The target is a DUF2004 domain-containing protein from Rhodobacterales, or possibly one domain of it: MSNDEYETTAREAIKSLIGKPEGEDNVTLFLEHHLAELEPEYFSSTYGSTTPEATQIVDSLVFVHSWSSEDDGTVDVFDFSLPGSVTDYLLSVRFSGDEVKEISMES

The starting binder is a nanobody (VHH) of 117 residues: QLQLVESGGGLVQAGGSMRLSCAASGFSDILAIGWHRQAPGKQRELVAKILGSYITYDDSVKGRFTISRDNTKNTVYLQMNSLKVEDTAVYYCAAVVKSGRGFEPYWGQGTQVTVSS

Predicted starting complex, target first:
């Protein structure tokens, strides 16, 4: 898979966890943490609402970087965050081959 | 050793009240803490949680249940009022804690709540 295909797959995987129990400790945690801790002005200026929909926030995620979790040169982790450089927290998507294996909130 | 210990469960009649407690020991970096429940034959579901200043309730318990935290005792409570038979479940305390560069959930062993009609 190309890097663009990995990023697309990762974004789709993140979005698929909205409202799911499987997202509670990753996607939902990331969203709720930032809704609780960032100034409401960030959300109103970025999304037009101090309480934007989860899908709006997820669709706005920016790619930060990719890296190799095993030190073997195989890039298998793709990191995303909020636009505007307002947080050091990441949503990390780790692949096994071409399949998403894990989504986690990281810092 | 990191531990979450639930207490306060038992048998209660419908319309009654019950208070659950969860004592957290050994944790230094709790991001979120709260309660989940698992009814027979169902998946475990969020009931209520505290994340910083943000408190979340499942719609089915809103207005009847109240979560609170006593930071001096490192304890979280779930006050359950107007209990229904549908609230019968094992209630689990859960905490999300920073671990390395990630965040990991820790679970208590659960306490049974049984609401009789």
């Amino acid at each position: 898979m190309s890097n663009d295909e990995y990023e697309t797959t990762a974004r789709e995987a993140i979005k698929s966890l909205i409202g799911k129990p499987e997202g509670e400790d990753n996607v939902t945690l990331f969203l709720e943490h930032h809704l609780a801790e960032l100034e409401p002005e960030y959300f109103s200026s970025t999304y037009g609402s101090t309480t934007p929909e989860a899908t709006q926030i997820v669709d706005s995620l920016v790619f930060v970087h990719s890296w190799s979790s095993e030190d073997d040169g195989t890039v298998d982790v793709f990191d995303f965050s909020l636009p505007g450089s307002v947080t050091d927290y990441l949503l990390s998507v780790r692949f096994s081959g071409d399949e998403v294996k894990e989504i986690s909130m990281e810092s | 050793q990191l531990q979450l210990v639930e207490s306060g469960g038992g048998l209660v009649q419908a319309g009654g009240s019950m208070r659950l407690s969860c004592a957290a020991s050994g944790f230094s970096d709790i991001l979120a803490i709260g309660w989940h429940r698992q009814a027979p034959g169902k998946q475990r579901e969020l009931v209520a949680k505290i994340l910083g200043s943000y408190i979340t309730y499942d719609d089915s318990v809103k207005g009847r249940f109240t979560i609170s935290r006593d930071n001096t005792k490192n304890t979280v409570y779930l006050q359950m009022n107007s209990l229904k038979v549908e609230d019968t479940a094992v209630y689990y305390c859960a905490a999300v804690v920073k671990s390395g560069r990630g965040f990991e959930p820790y679970w208590g062993q659960g306490t049974q709540v049984t609401v009789s009609s």

The site has a helical part, where the target's acidic E24, D25, E32 and E37 accompany L29, H33 and A36, and a strand-and-loop part with W67, Y89, M105, E106 and S107. The binder's CDR1 and CDR2 loops face the helical part, while CDR3 reaches across to the other. Numbering is sequential along each chain and follows no antibody scheme.

All structures and effects here are computed rather than measured, each effect coming from a comparison of how predicted interfaces score. Each candidate is made from, and judged against, the working design, meaning the best one so far.

## Candidate 1: K49S

Binder K49, in CDR2, forms a salt bridge with target E32. Serine here is predicted to impair binding severely. The binder can no longer be placed with confidence, probably because a short, neutral side chain cannot replace lysine's reach and charge.

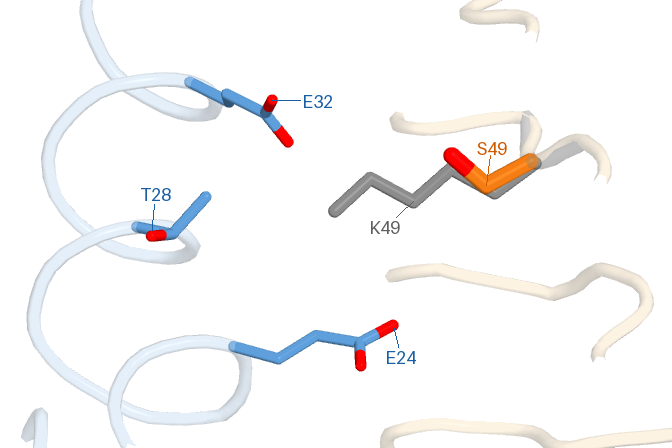
K49S laid onto the earlier design's pose, with the old side chain gray, the new one orange and target E24, T28 and E32 blue. Only one of the repeated predictions is pictured each time, with dashes for its possible hydrogen bonds; the description keeps to bonds found in a majority of the models.

## Candidate 2: R101T

In CDR3, R101 lies against target W67, pairs with E106 and shares a backbone hydrogen bond with S107. The threonine candidate scores far below the working design. No reliable complex emerges. A short, branched residue may suit neither the side-chain contacts nor the backbone pairing.

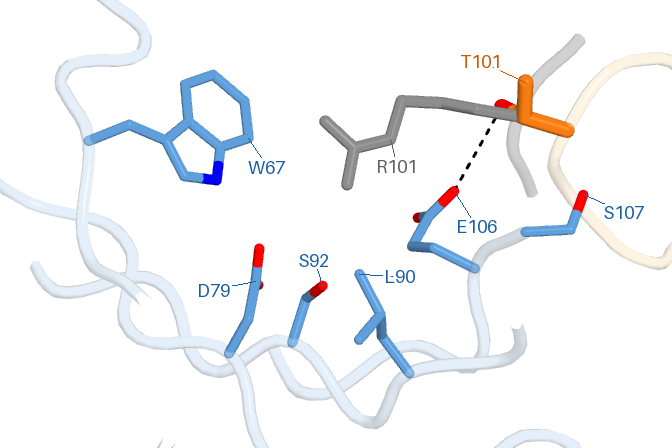
R101T among target residues including W67, E106 and S107.

## Candidate 3: L51I

L51 of CDR2 rests on target E32 and H33. Isoleucine is predicted to improve binding, and L51I enters the working design. I51 keeps the same partners, while binder L31 gains contact with target M105. Moving the side chain's branch point may let the neighbouring loops settle more favorably.

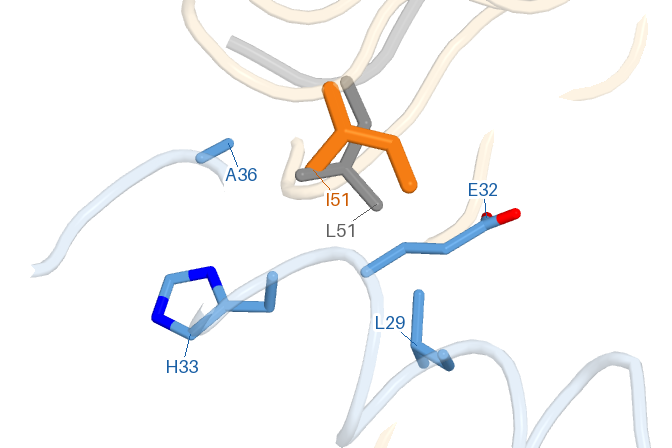
L51I beside target L29, E32, H33 and A36.

## Candidate 4: K98F

K98, in CDR3, makes a hydrogen bond to target S107. The predicted effect of phenylalanine is strongly negative, and the binding mode becomes uncertain. The ring has no donor for that bond, and its bulk may also disturb the loop.

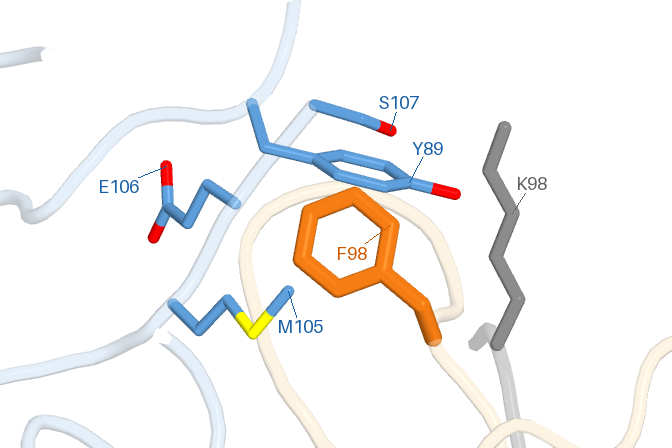
K98F laid onto the earlier design's pose, near target Y89, M105, E106 and S107.

## Candidate 5: R101H

Binder R101 touches target W67 and E106, with a salt bridge to the latter and a backbone bond to S107. Histidine is predicted to be very harmful. It yields no dependable placement, plausibly because the short, mostly neutral ring is a poor substitute for a long, flexible cation.

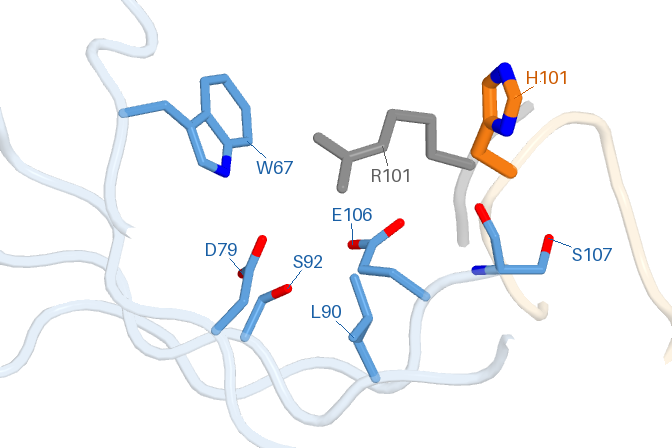
R101H with target W67, E106, S107 and their neighbours.

## Candidate 6: I51R

Arginine replaces the CDR2 isoleucine that sits against target E32 and H33. This candidate scores far below the working design. Its position on the target is unresolved, so the cause is unclear, but arginine may be too large here despite the nearby negative charge.

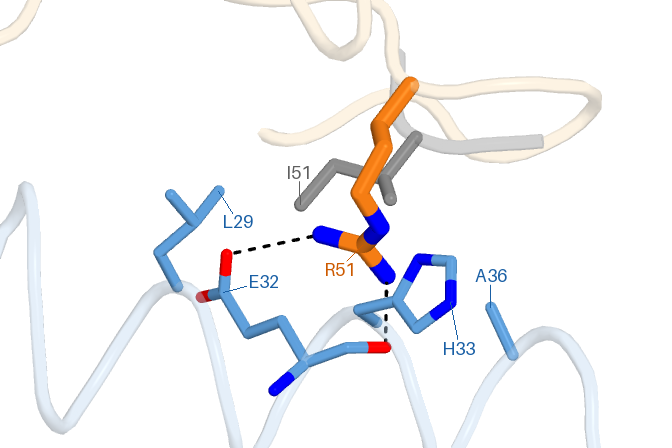
I51R next to target L29, E32, H33 and A36.

## Candidate 7: Y54T

Y54 in CDR2 lies over target E32 and A36. Threonine is predicted to impair binding greatly, leaving no trustworthy model of the complex. The smaller side chain probably cannot cover the helix surface as the aromatic ring does.

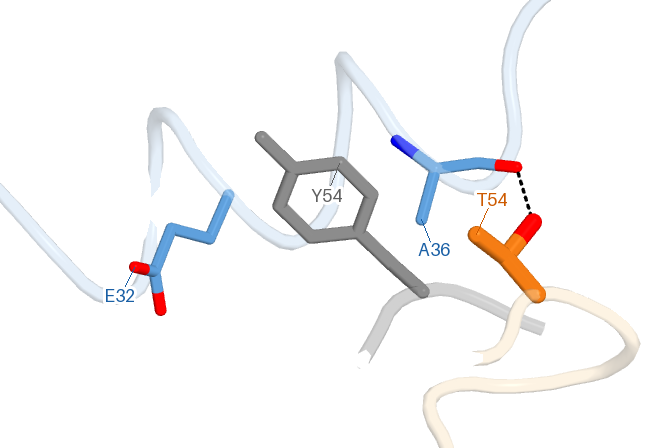
Y54T opposite target E32 and A36.

## Candidate 8: P105R

Binder P105, late in CDR3, leans on target D25. Arginine is predicted to be helpful, and P105R joins L51I in the working design. R105 forms salt bridges with target E24 and D25. The gain likely comes from giving these adjacent carboxylates a charged partner, which proline cannot supply.

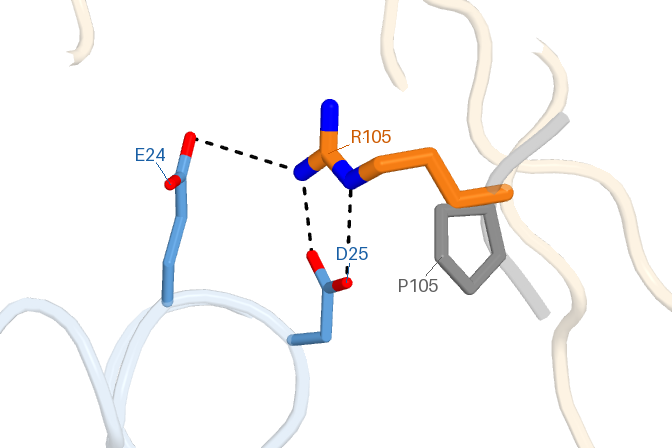
P105R with target E24 and D25.

## Candidate 9: E104D

E104 of CDR3 has no consistent contact with the target. Shortening it to aspartate is predicted to be harmless but brings no gain, so E104 stays. D104 also finds no lasting partner, which fits a conservative mutation outside the contact surface.

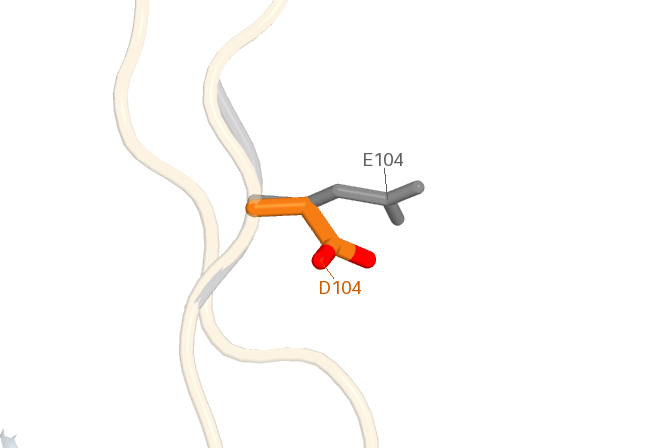
E104D, with no target residue close enough to be drawn.

## Candidate 10: S53F

S53, in CDR2, only grazes target A36. With phenylalanine, the candidate scores below the working design. F53 makes fuller contact with that alanine, so the contacts alone do not explain the decline.

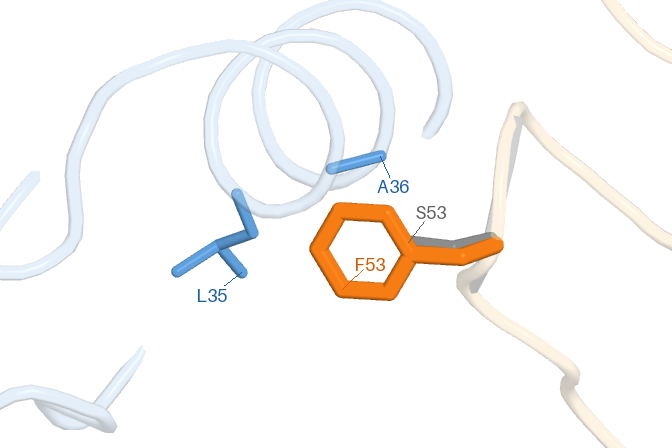
S53F near target L35 and A36.

## Candidate 11: F103R

F103 of CDR3 nestles among target L29, Y89 and M105. Arginine has a large negative predicted effect. R103 still meets target Y89 and M105 but loses L29, and binder L31 loses target H33 and M105. A charge in this largely nonpolar patch appears to loosen the packing beyond the mutated position.

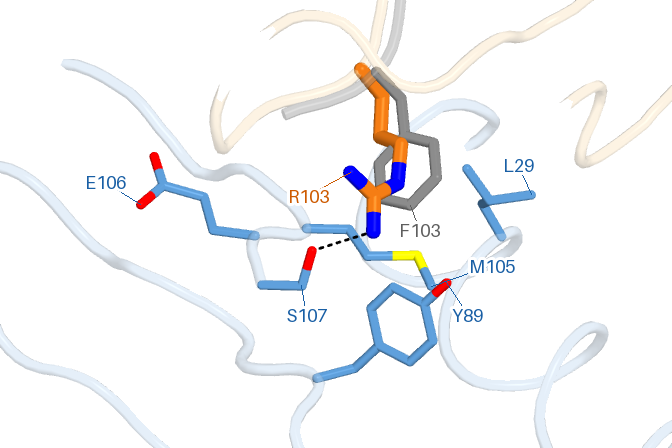
F103R amid target residues including L29, Y89 and M105.

## Candidate 12: R101N

In the current working design, binder R101 has its salt bridge to target E106 and its backbone bond to S107. Asparagine is predicted to impair binding. N101 preserves the backbone bond, but the salt bridge disappears and binder I51 parts from target H33. The surviving bond may explain why the penalty is smaller than with threonine or histidine, although those candidates also lack binder R105.

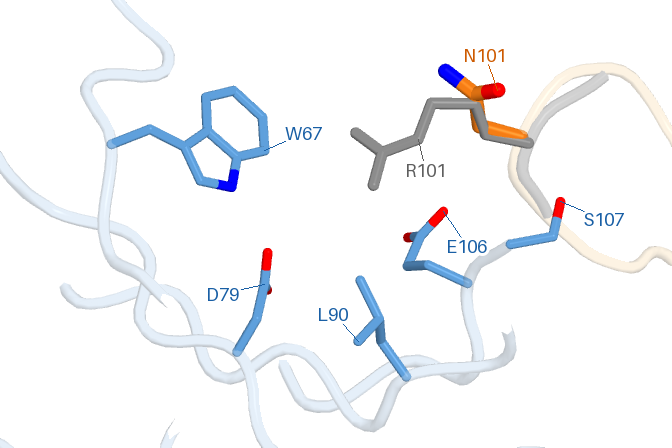
R101N facing target W67, E106, S107 and nearby residues.

## Candidate 13: G52H

G52 in CDR2 makes only marginal contact with target E37. The histidine candidate scores about level with the working design, which keeps glycine. H52 hydrogen-bonds to target H33 and E37 and lies against them and A36. The cost of desolvating these groups, or of losing glycine's backbone freedom, may offset the added contacts.

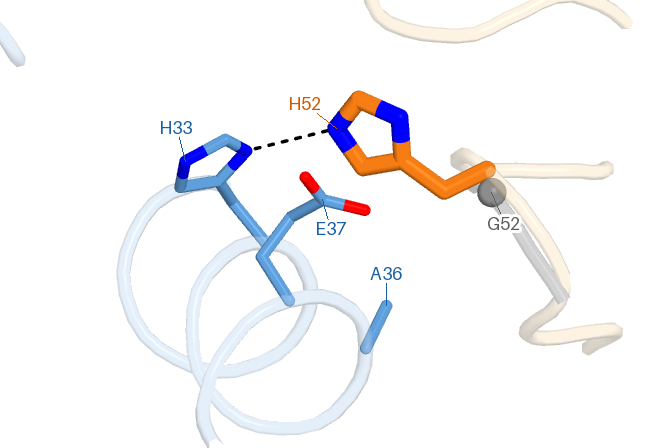
G52H alongside target H33, A36 and E37.

## Candidate 14: L31M

L31, in CDR1, contacts target L29, H33 and M105. The predicted effect of methionine is positive, and L31M is carried forward. M31 retains target L29 and H33 but not M105, so no new partner accounts for the gain. Its flexible, unbranched chain may simply fit the surface better.

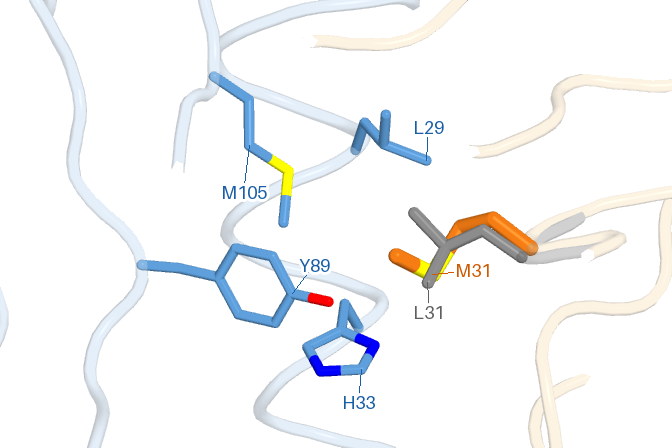
L31M with target L29, H33, Y89 and M105.

## Candidate 15: R105T

Binder R105 holds target E24 and D25 through salt bridges. Threonine is predicted to be highly harmful. T105 manages only a hydrogen bond to target D25. Together with the earlier proline, this suggests that the position depends on positive charge and reach, beyond mere polarity.

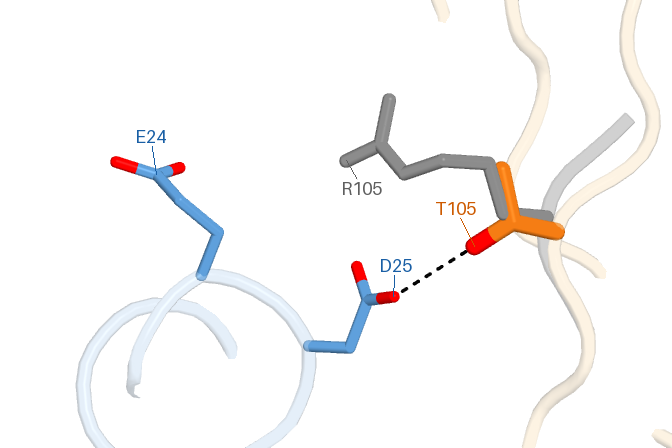
R105T beside target E24 and D25.

## Candidate 16: G100P

G100 of CDR3 just brushes target S107. Proline is predicted to impair binding sharply. P100 has no persistent contact, binder R101 loses its backbone bond to target S107, and binder I51 loses target H33. Proline's ring restricts the backbone and probably prevents the loop shape that presents the next residue.

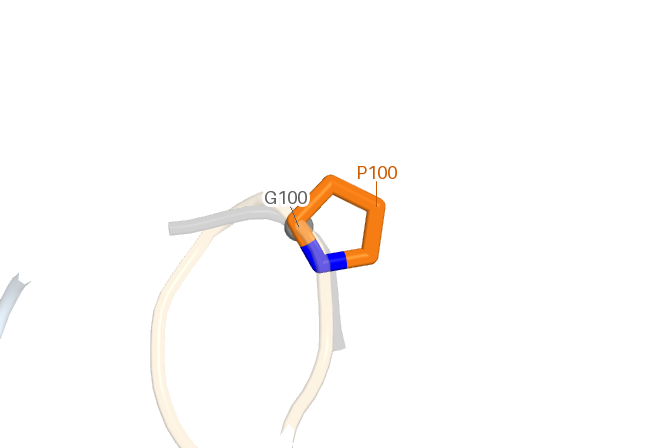
G100P, with no target residue near enough to appear.

## Candidate 17: T56A

T56, in CDR2, is hydrogen-bonded to target E32. The alanine candidate scores below the working design. A56 scarcely reaches the glutamate, and removal of the hydroxyl that can bond to it is the likely cause.

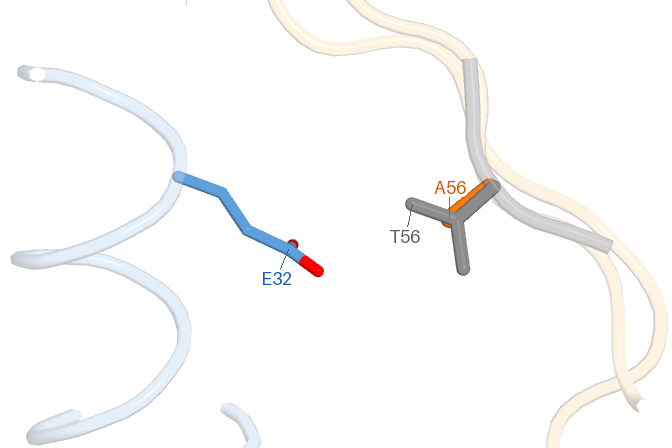
T56A near target E32.

## Candidate 18: I51N

Binder I51 rests against target E32 and H33. The predicted effect of asparagine is neutral, and isoleucine is retained. N51 keeps only target E32, but binder M31 gains target M105 and binder V96 gains target L29. These shifts may compensate for the lost contact. Set beside leucine and arginine, the result suggests that size and shape matter more here than strict hydrophobicity.

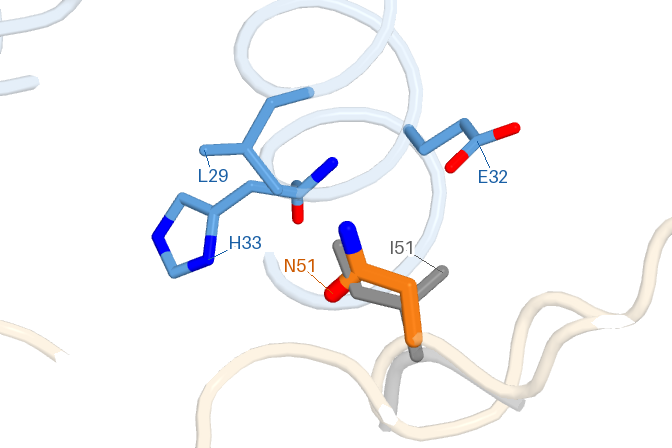
I51N with target L29, E32 and H33.

## Candidate 19: Y54P

Binder Y54 now spans target E32, L35 and A36. With proline, the candidate scores far below the working design. P54 reaches only target A36, binder I51 loses target H33, and binder T56 loses its bond to target E32. As with threonine, the missing aromatic surface probably matters, and proline may also distort CDR2.

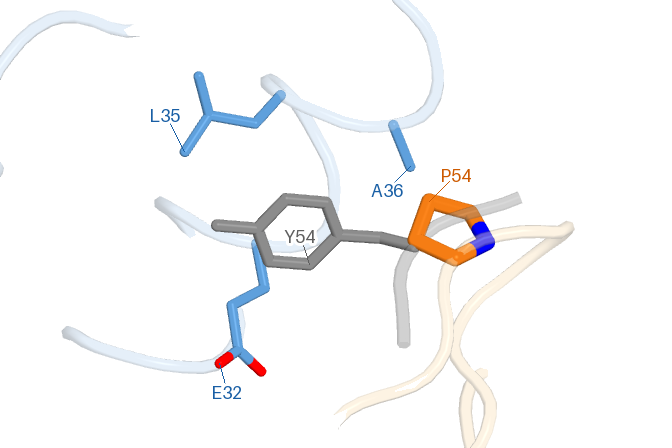
Y54P opposite target E32, L35 and A36.

## The final design

The best design carries L31M/L51I/P105R and scores far above the start, with a confidently predicted interface. Its sequence is: QLQLVESGGGLVQAGGSMRLSCAASGFSDIMAIGWHRQAPGKQRELVAKIIGSYITYDDSVKGRFTISRDNTKNTVYLQMNSLKVEDTAVYYCAAVVKSGRGFERYWGQGTQVTVSS

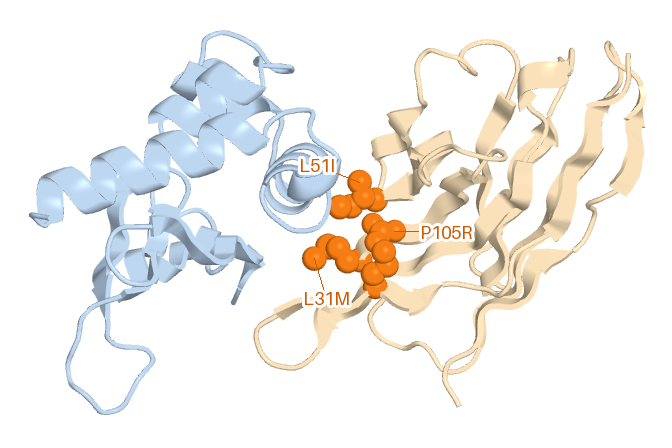
The whole final complex, with the target pale blue, the binder pale orange and the L31M/L51I/P105R side chains as orange spheres.

## What the target wants

The predictions favor long cations and hydrogen-bonding groups opposite the target's acidic residues. In the final model, binder K49 pairs with target E24 and E32, binder R105 with target E24 and D25, and binder T56 bonds to target E32. Framework H36 also bonds to target E24, though no candidate tests it.

For packing, they favor binder F103 on target L29, Y89 and M105, and binder Y54 along the helix. Methionine is preferred over leucine at binder position 31, and a compact isoleucine or asparagine at 51.

In CDR3, they favor keeping K98, G100 and R101. Arginine is the best residue tried at 101, although only its backbone bond to target S107 persists in the final model, so its side chain's role is uncertain.

The predictions argue against trading the binder's interface cations for neutral residues, removing the ring at 54 or the hydroxyl at 56, and placing arginine at 51 or 103 or proline at 100. Extra contact is not enough in itself: histidine at 52 brings no predicted gain, and phenylalanine at 53 a predicted loss.